The surface this nanobody covers is an exposed β-strand, the loop leading into it and part of a nearby helix. It belongs to an AsnC family transcriptional regulator from Paracoccaceae, and it offers open backbone groups, a hydrophobic patch and charges of both signs.

The target sequence: MALVFVQIRCTPGRTYEVADAIWDREVVSELYSTSGEYDLIAKVYIPEGEDVGHYLSSRLFDIDGIQRTLTTMTFKAF

The starting nanobody (VHH): QVQLVESGGGLVQAGGSLRLSCAASGFTISNAIFYWYRQAPGKEREWVAAIDVRGGSTRYADSVKGRFTISRDNAKNTVYLQMNSLKPEDTAVYYCNVWIELRPGDWRPYWGQGTQVTVSA

Every structure here is predicted, and every change in binding is a computational model's estimate rather than a measurement. Residues are numbered sequentially along each chain, without an antibody scheme.

At the start, the binder's CDR3 runs along the target strand from Q67 to T71. Binder residues I33, Y35, W99 and W107 gather around the target's F61, while binder R45 and R59 pair with target D64 and D62. Each round makes substitutions in the incumbent, the best design so far, and is judged against it.

The first round tries W99L in CDR3, where the tryptophan lies against target F61, I66 and T69 and hydrogen-bonds to the F61 backbone. Would you expect leucine to loosen the binder's hold? Yes, the predicted hold is far looser, and the model cannot place the binder reliably. Leucine is hydrophobic, but it probably cannot replace a broad ring that also donates a hydrogen bond. The starting design stays.

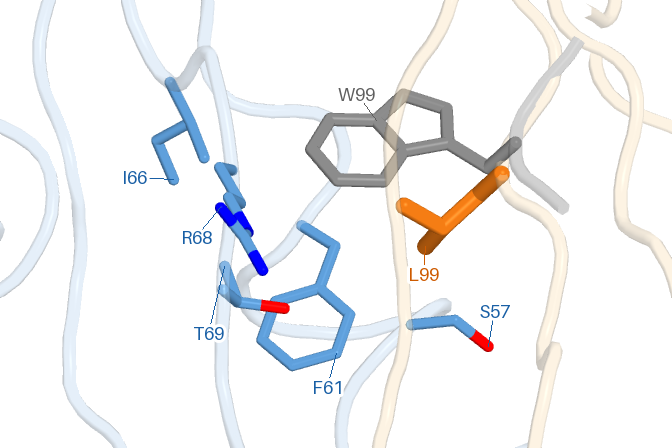
W99L, with the old side chain in gray, the new one in orange, and target residues including F61, I66 and T69 in blue. Each close-up shows one of several predicted models, with close polar atoms joined by dashes; only those that persist from model to model count as bonds in the text.

Next comes I33T+W99Y. Both original residues touch target F61, with I33 reaching it from CDR1. Would the pair be a gain or a loss for binding? A large predicted loss, with no trustworthy pose, so it is dropped. Tyrosine may fit the site poorly despite being aromatic, though the more polar residue at 33 could share the blame.

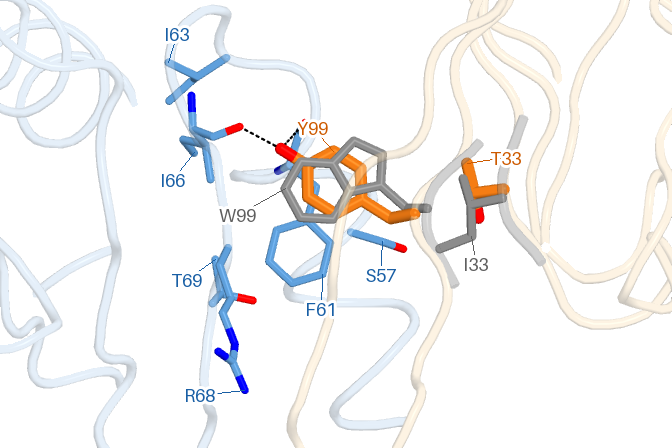
I33T+W99Y beside target F61, I63, I66 and T69.

R108K changes a CDR3 arginine that rests against the target's R68, positive charge beside positive charge. Is binding up, down or flat? Up, in the prediction, and this becomes the incumbent. The lysine no longer contacts R68, although it sits near another positive target residue, R9. Easing the crowding of the arginines is a plausible reason for the gain.

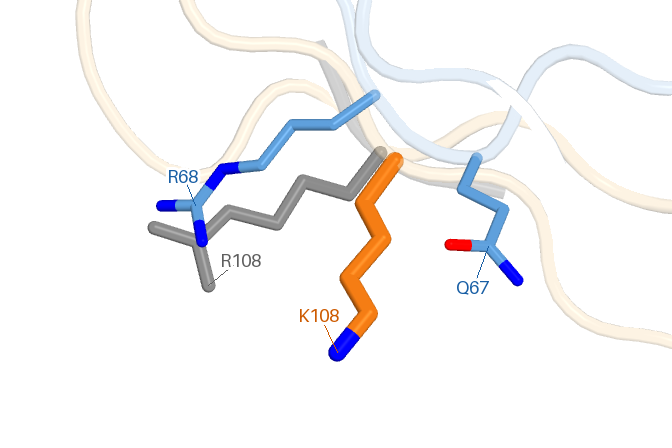
R108K near target Q67 and R68.

G105P replaces a CDR3 glycine whose backbone hydrogen-bonds to that of target T71. Should this loosen the hold? Yes, the computed hold is far weaker, and no dependable pose emerges. Proline lacks a backbone NH and restricts the chain's angles, either of which could disrupt pairing with the strand. Glycine stays.

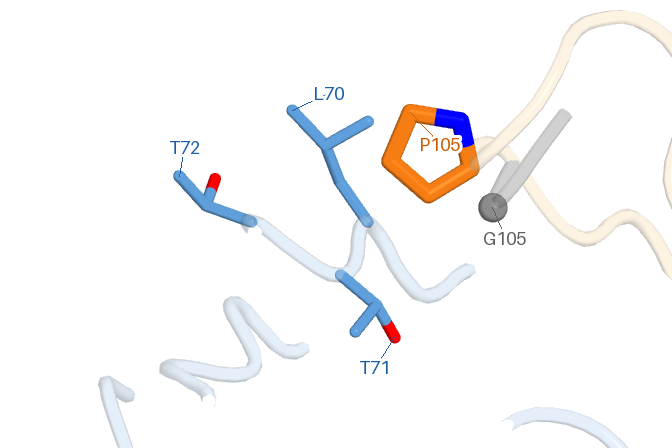
G105P alongside target L70, T71 and T72.

K108E+P109S alters neighbors in CDR3: the lysine near target R9 and a proline leaning on target Q67. A gain or a loss? A large predicted gain, and both substitutions are carried forward. E108 forms a salt bridge with R9 and touches target R68, while S109 keeps the Q67 contact and adds a backbone hydrogen bond to it.

Elsewhere, binder W99 now reaches target Q67 and R68, and binder Y37 meets target D64, though hydrogen bonds to the target backbone at S57 and S58 are lost. Turning repulsion into attraction and freeing a backbone NH both seem helpful, but this round cannot divide the credit.

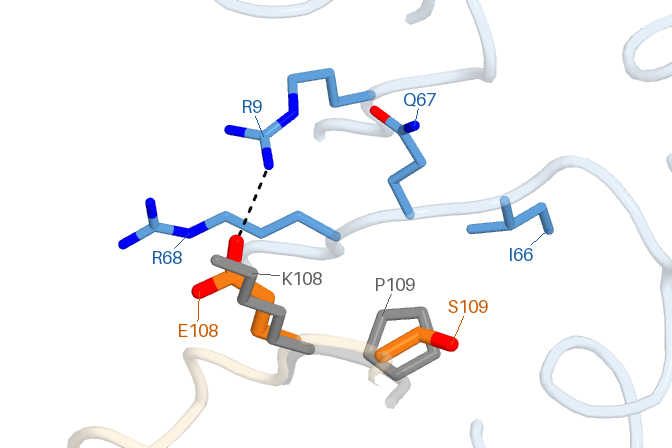
K108E+P109S with target R9, I66, Q67 and R68.

Y35R+L102Y replaces a CDR1 tyrosine lying on target F61 and D62, plus a CDR3 leucine that grazes target R68. Up, down or flat? Predicted binding is far down, and the incumbent stands. R35 keeps the F61 contact, forms a salt bridge with D62 and hydrogen-bonds to the target's S57 backbone. Y102 finds no lasting partner, and binder Y37 loses target D64. Burying a charge beside F61 may cost more than the new bonds repay, although neither substitution is tested alone.

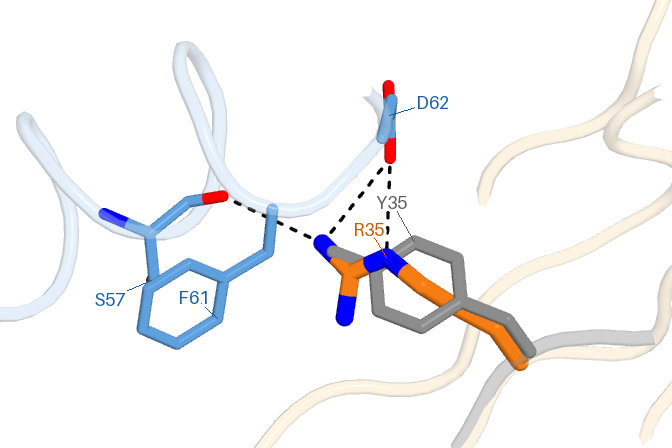
Y35R among target S57, F61 and D62.

In R103A+S109G, the CDR3 arginine has no stable target contact, while the serine both touches target Q67 and bonds to its backbone. Would you expect a looser hold? Yes, the modelled hold loosens, so neither is kept. A103 makes no lasting contact either. G109 retains the backbone bond but loses the packing against Q67, and binder W99 loses target T69. These changes point tentatively to position 109.

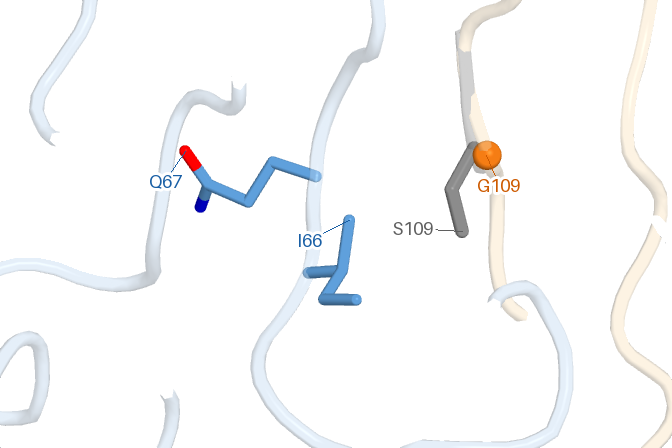
S109G next to target I66 and Q67.

G105D+E108P changes the glycine paired with target T71 and the glutamate that bridges to target R9. Does binding gain or lose? It loses heavily in the model, and the pair is discarded. D105 keeps the backbone bond and adds contact with T71, while P108 touches target R68 but has no salt bridge. Losing that charge pair and putting proline into a strand-pairing segment are likely costs, though the aspartate may contribute.

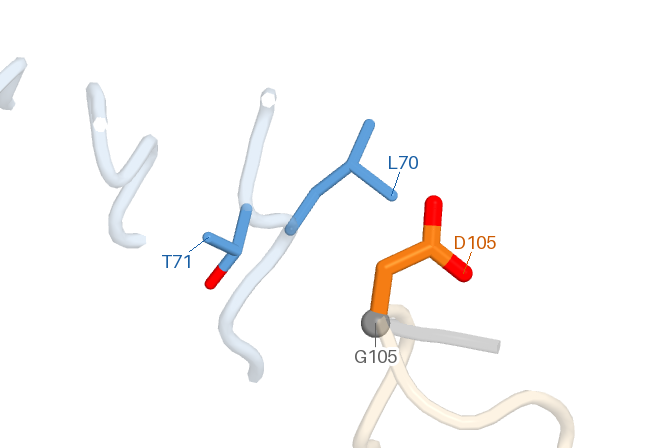
G105D beside target L70 and T71.

D106S removes a CDR3 aspartate that forms a salt bridge with target R68 and rests on target L70. Is binding up, down or flat afterward? Down, by the computation, so aspartate stays. The pose shifts, serine only brushes target L70, T71 and T72, and binder E108 loses its contacts with R9 and R68. The aspartate seems to help position this stretch of the loop as well as supplying charge.

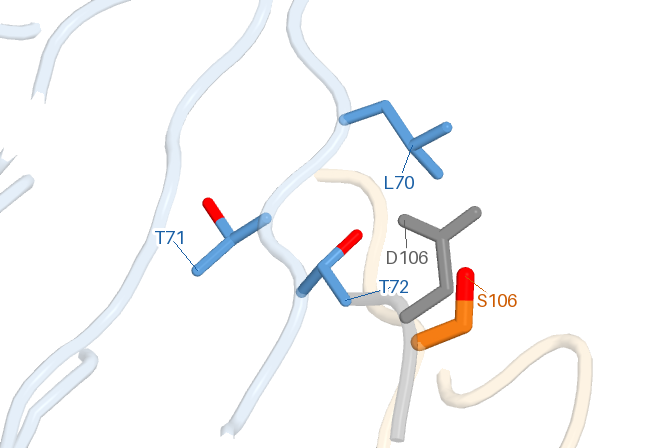
D106S near target L70, T71 and T72, with the old binder laid onto the new pose.

W99G removes the side chain that now spans target F61 and I66 through T69. Will the hold loosen? Yes, it is predicted to loosen greatly, and the model finds no convincing way to seat the binder. Glycine presumably leaves a cavity in the middle of the interface and makes the loop more flexible. The incumbent keeps its tryptophan.

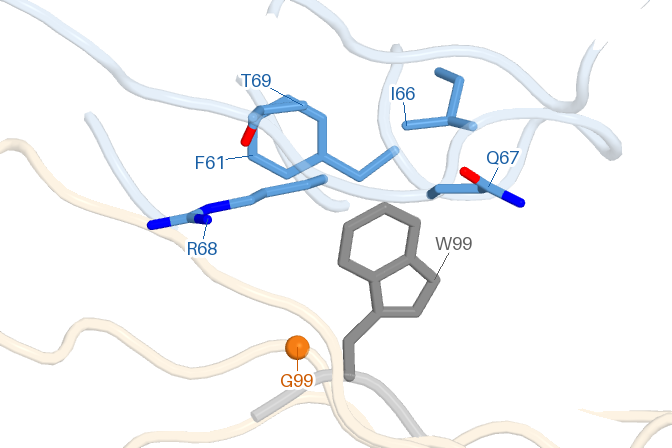
W99G with target F61, I66, Q67, R68 and T69.

R103G returns to the CDR3 arginine that has no steady partner on the target. A gain or a loss? Neither, as predicted binding is about the same, and the incumbent is unchanged. Glycine makes no steady contact either, suggesting that this side chain contributes little to the interface.

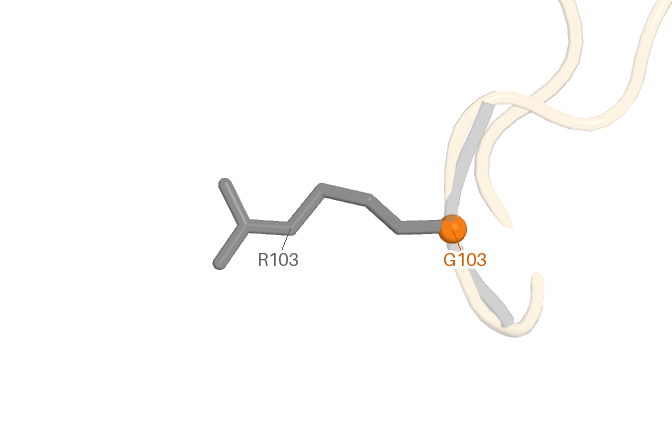
R103G, with no target residue close enough to be drawn.

Now S109G is tried alone, at the serine that sits against target Q67. Does binding go up, go down or stay flat? It goes down in the prediction, and serine is retained. As before, the backbone bond survives while the Q67 packing and the contact of binder W99 with target T69 disappear. Binder Y35 regains its bond to the target's S57 backbone, apparently without compensating. Glycine is thus enough to explain the earlier paired loss, perhaps through reduced contact and a floppier backbone.

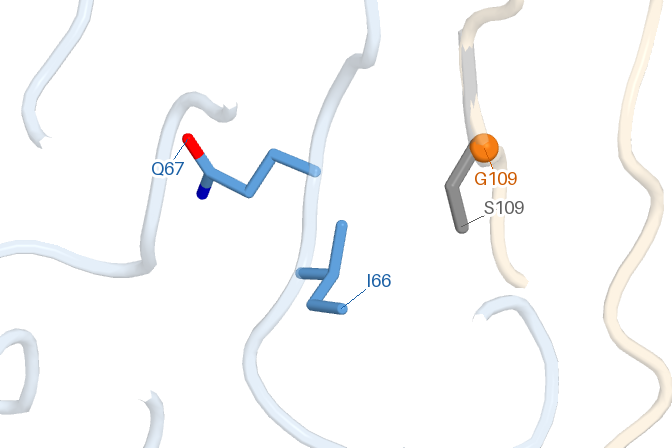
S109G beside target I66 and Q67.

W99Q+S109I replaces both the tryptophan lying between target F61 and the strand, and the serine on target Q67. Would you expect the grip to slacken? Yes, the computed grip is far weaker, and the pair is rejected. Q99 touches target S57 and F61 but leaves the strand, while I109 keeps the Q67 backbone bond and reaches F61 and R68. Despite some new polar contacts elsewhere, binder I33 and Y35 both lose F61. A disrupted hydrophobic cluster would fit the other results at 99, though isoleucine's share is unknown.

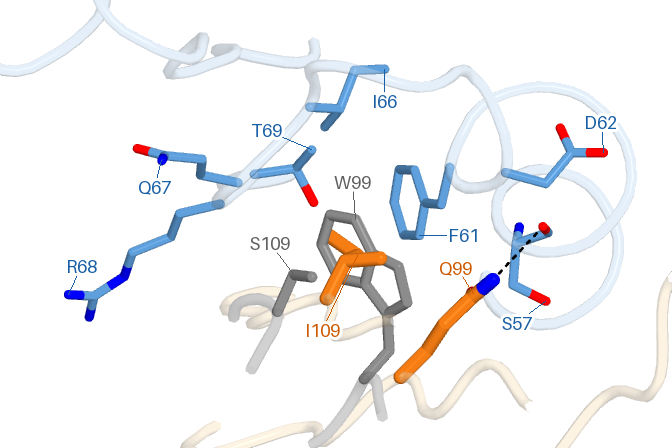
W99Q+S109I amid target residues including S57, F61, Q67 and R68.

R54K changes a CDR2 arginine that paired with target D51 in the starting model but only skims target H54 in the incumbent. Would lysine be a gain or a loss? Neither one, the model says, and arginine stays. Lysine has no persistent target contact, so this position probably lies at the fringe of the interface.

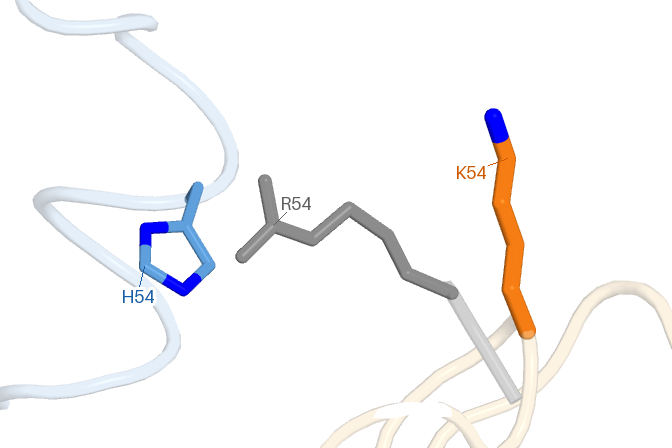
R54K near target H54.

G105Y puts a large ring on the residue whose backbone pairs with target T71. Up, down or flat? Predicted binding is about flat, so glycine remains. Tyrosine preserves the backbone bond and adds contacts with target V52, T71 and M73, yet these bring no clear benefit. There is evidently room here, which suggests that proline's trouble lies in its backbone rather than its size.

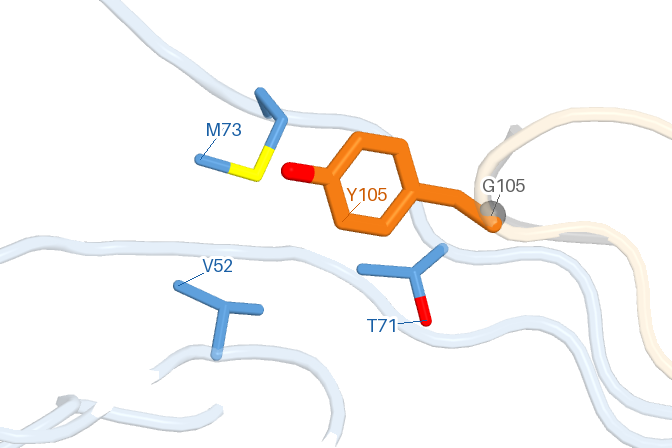
G105Y with target V52, T71 and M73.

Y35M exchanges the CDR1 tyrosine against target F61 and D62 for a flexible, nonpolar side chain. Would you expect that to loosen the hold? No, the predicted hold tightens, making this the new incumbent. Methionine touches the same residues, so the contacts alone do not explain the gain. It may mold itself to F61 better than a rigid ring does, without bringing the charge of arginine.

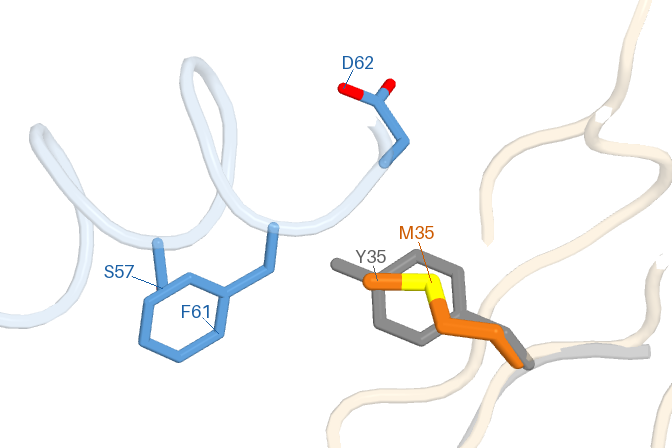
Y35M beside target S57, F61 and D62.

D106Q puts a neutral amide in place of the aspartate that pairs with target R68 and touches target L70. A gain or a loss? A predicted loss, and the substitution is dropped. Glutamine keeps the L70 contact but loses the salt bridge. Binder E108 picks up a bridge to R68, apparently an incomplete replacement. Together with the serine result, this suggests that negative charge matters at 106.

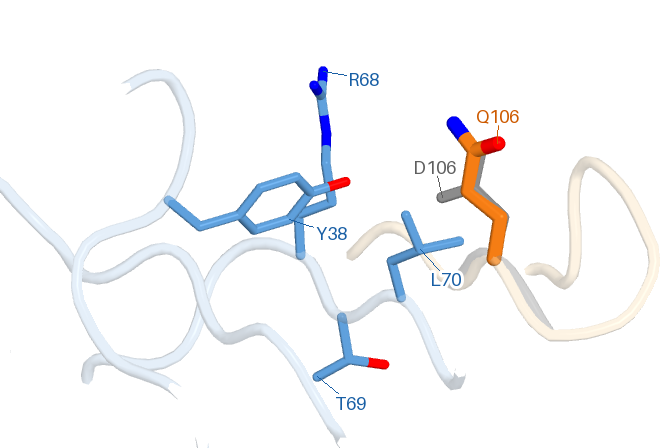
D106Q near target Y38, R68, T69 and L70.

The best design overall is Y35M+R108E+P109S, with position 108 reaching glutamate by way of lysine. It is predicted to bind far better than the starting nanobody, and its interface is modelled with confidence.

Its sequence: QVQLVESGGGLVQAGGSLRLSCAASGFTISNAIFMWYRQAPGKEREWVAAIDVRGGSTRYADSVKGRFTISRDNAKNTVYLQMNSLKPEDTAVYYCNVWIELRPGDWESYWGQGTQVTVSA

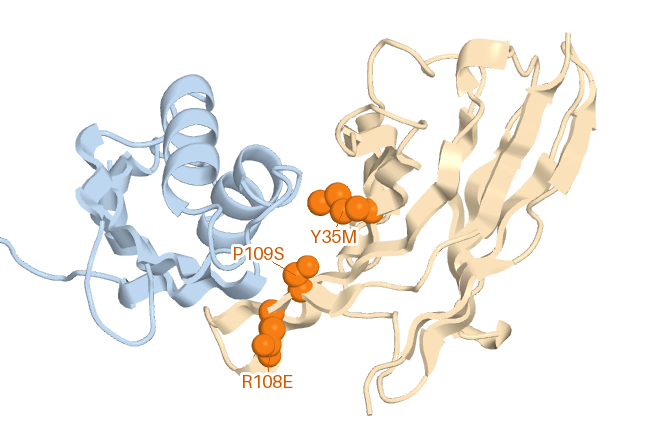
The whole final complex, with the target in pale blue, the binder in pale orange and the side chains of Y35M+R108E+P109S as orange spheres.

So what does this target want from a binder? The predictions favor a hydrophobic cluster around its F61, built from binder I33, M35, W99 and W107. Tryptophan at 99 appears central, since it spans the loop and strand while donating a hydrogen bond, and every design without it fares far worse. At 35, methionine is favored over tyrosine, and arginine is suspect. Binder Y37, R45, W47 and R59 meet the target's acidic D62 and D64, though their importance goes untested.

Along the strand, the predictions favor a CDR3 that pairs backbone to backbone through 105, 107 and 109, with acidic side chains at 106 and 108 facing target R68 and R9. Serine suits 109, and glycine or tyrosine serves at 105, while the swaps tried alone at 54 and 103 make little difference. The choices to avoid, on this computed evidence, are a smaller residue at 99, proline at 105, a neutral side chain at 106, glycine at 109, and probably proline or positive charge at 108.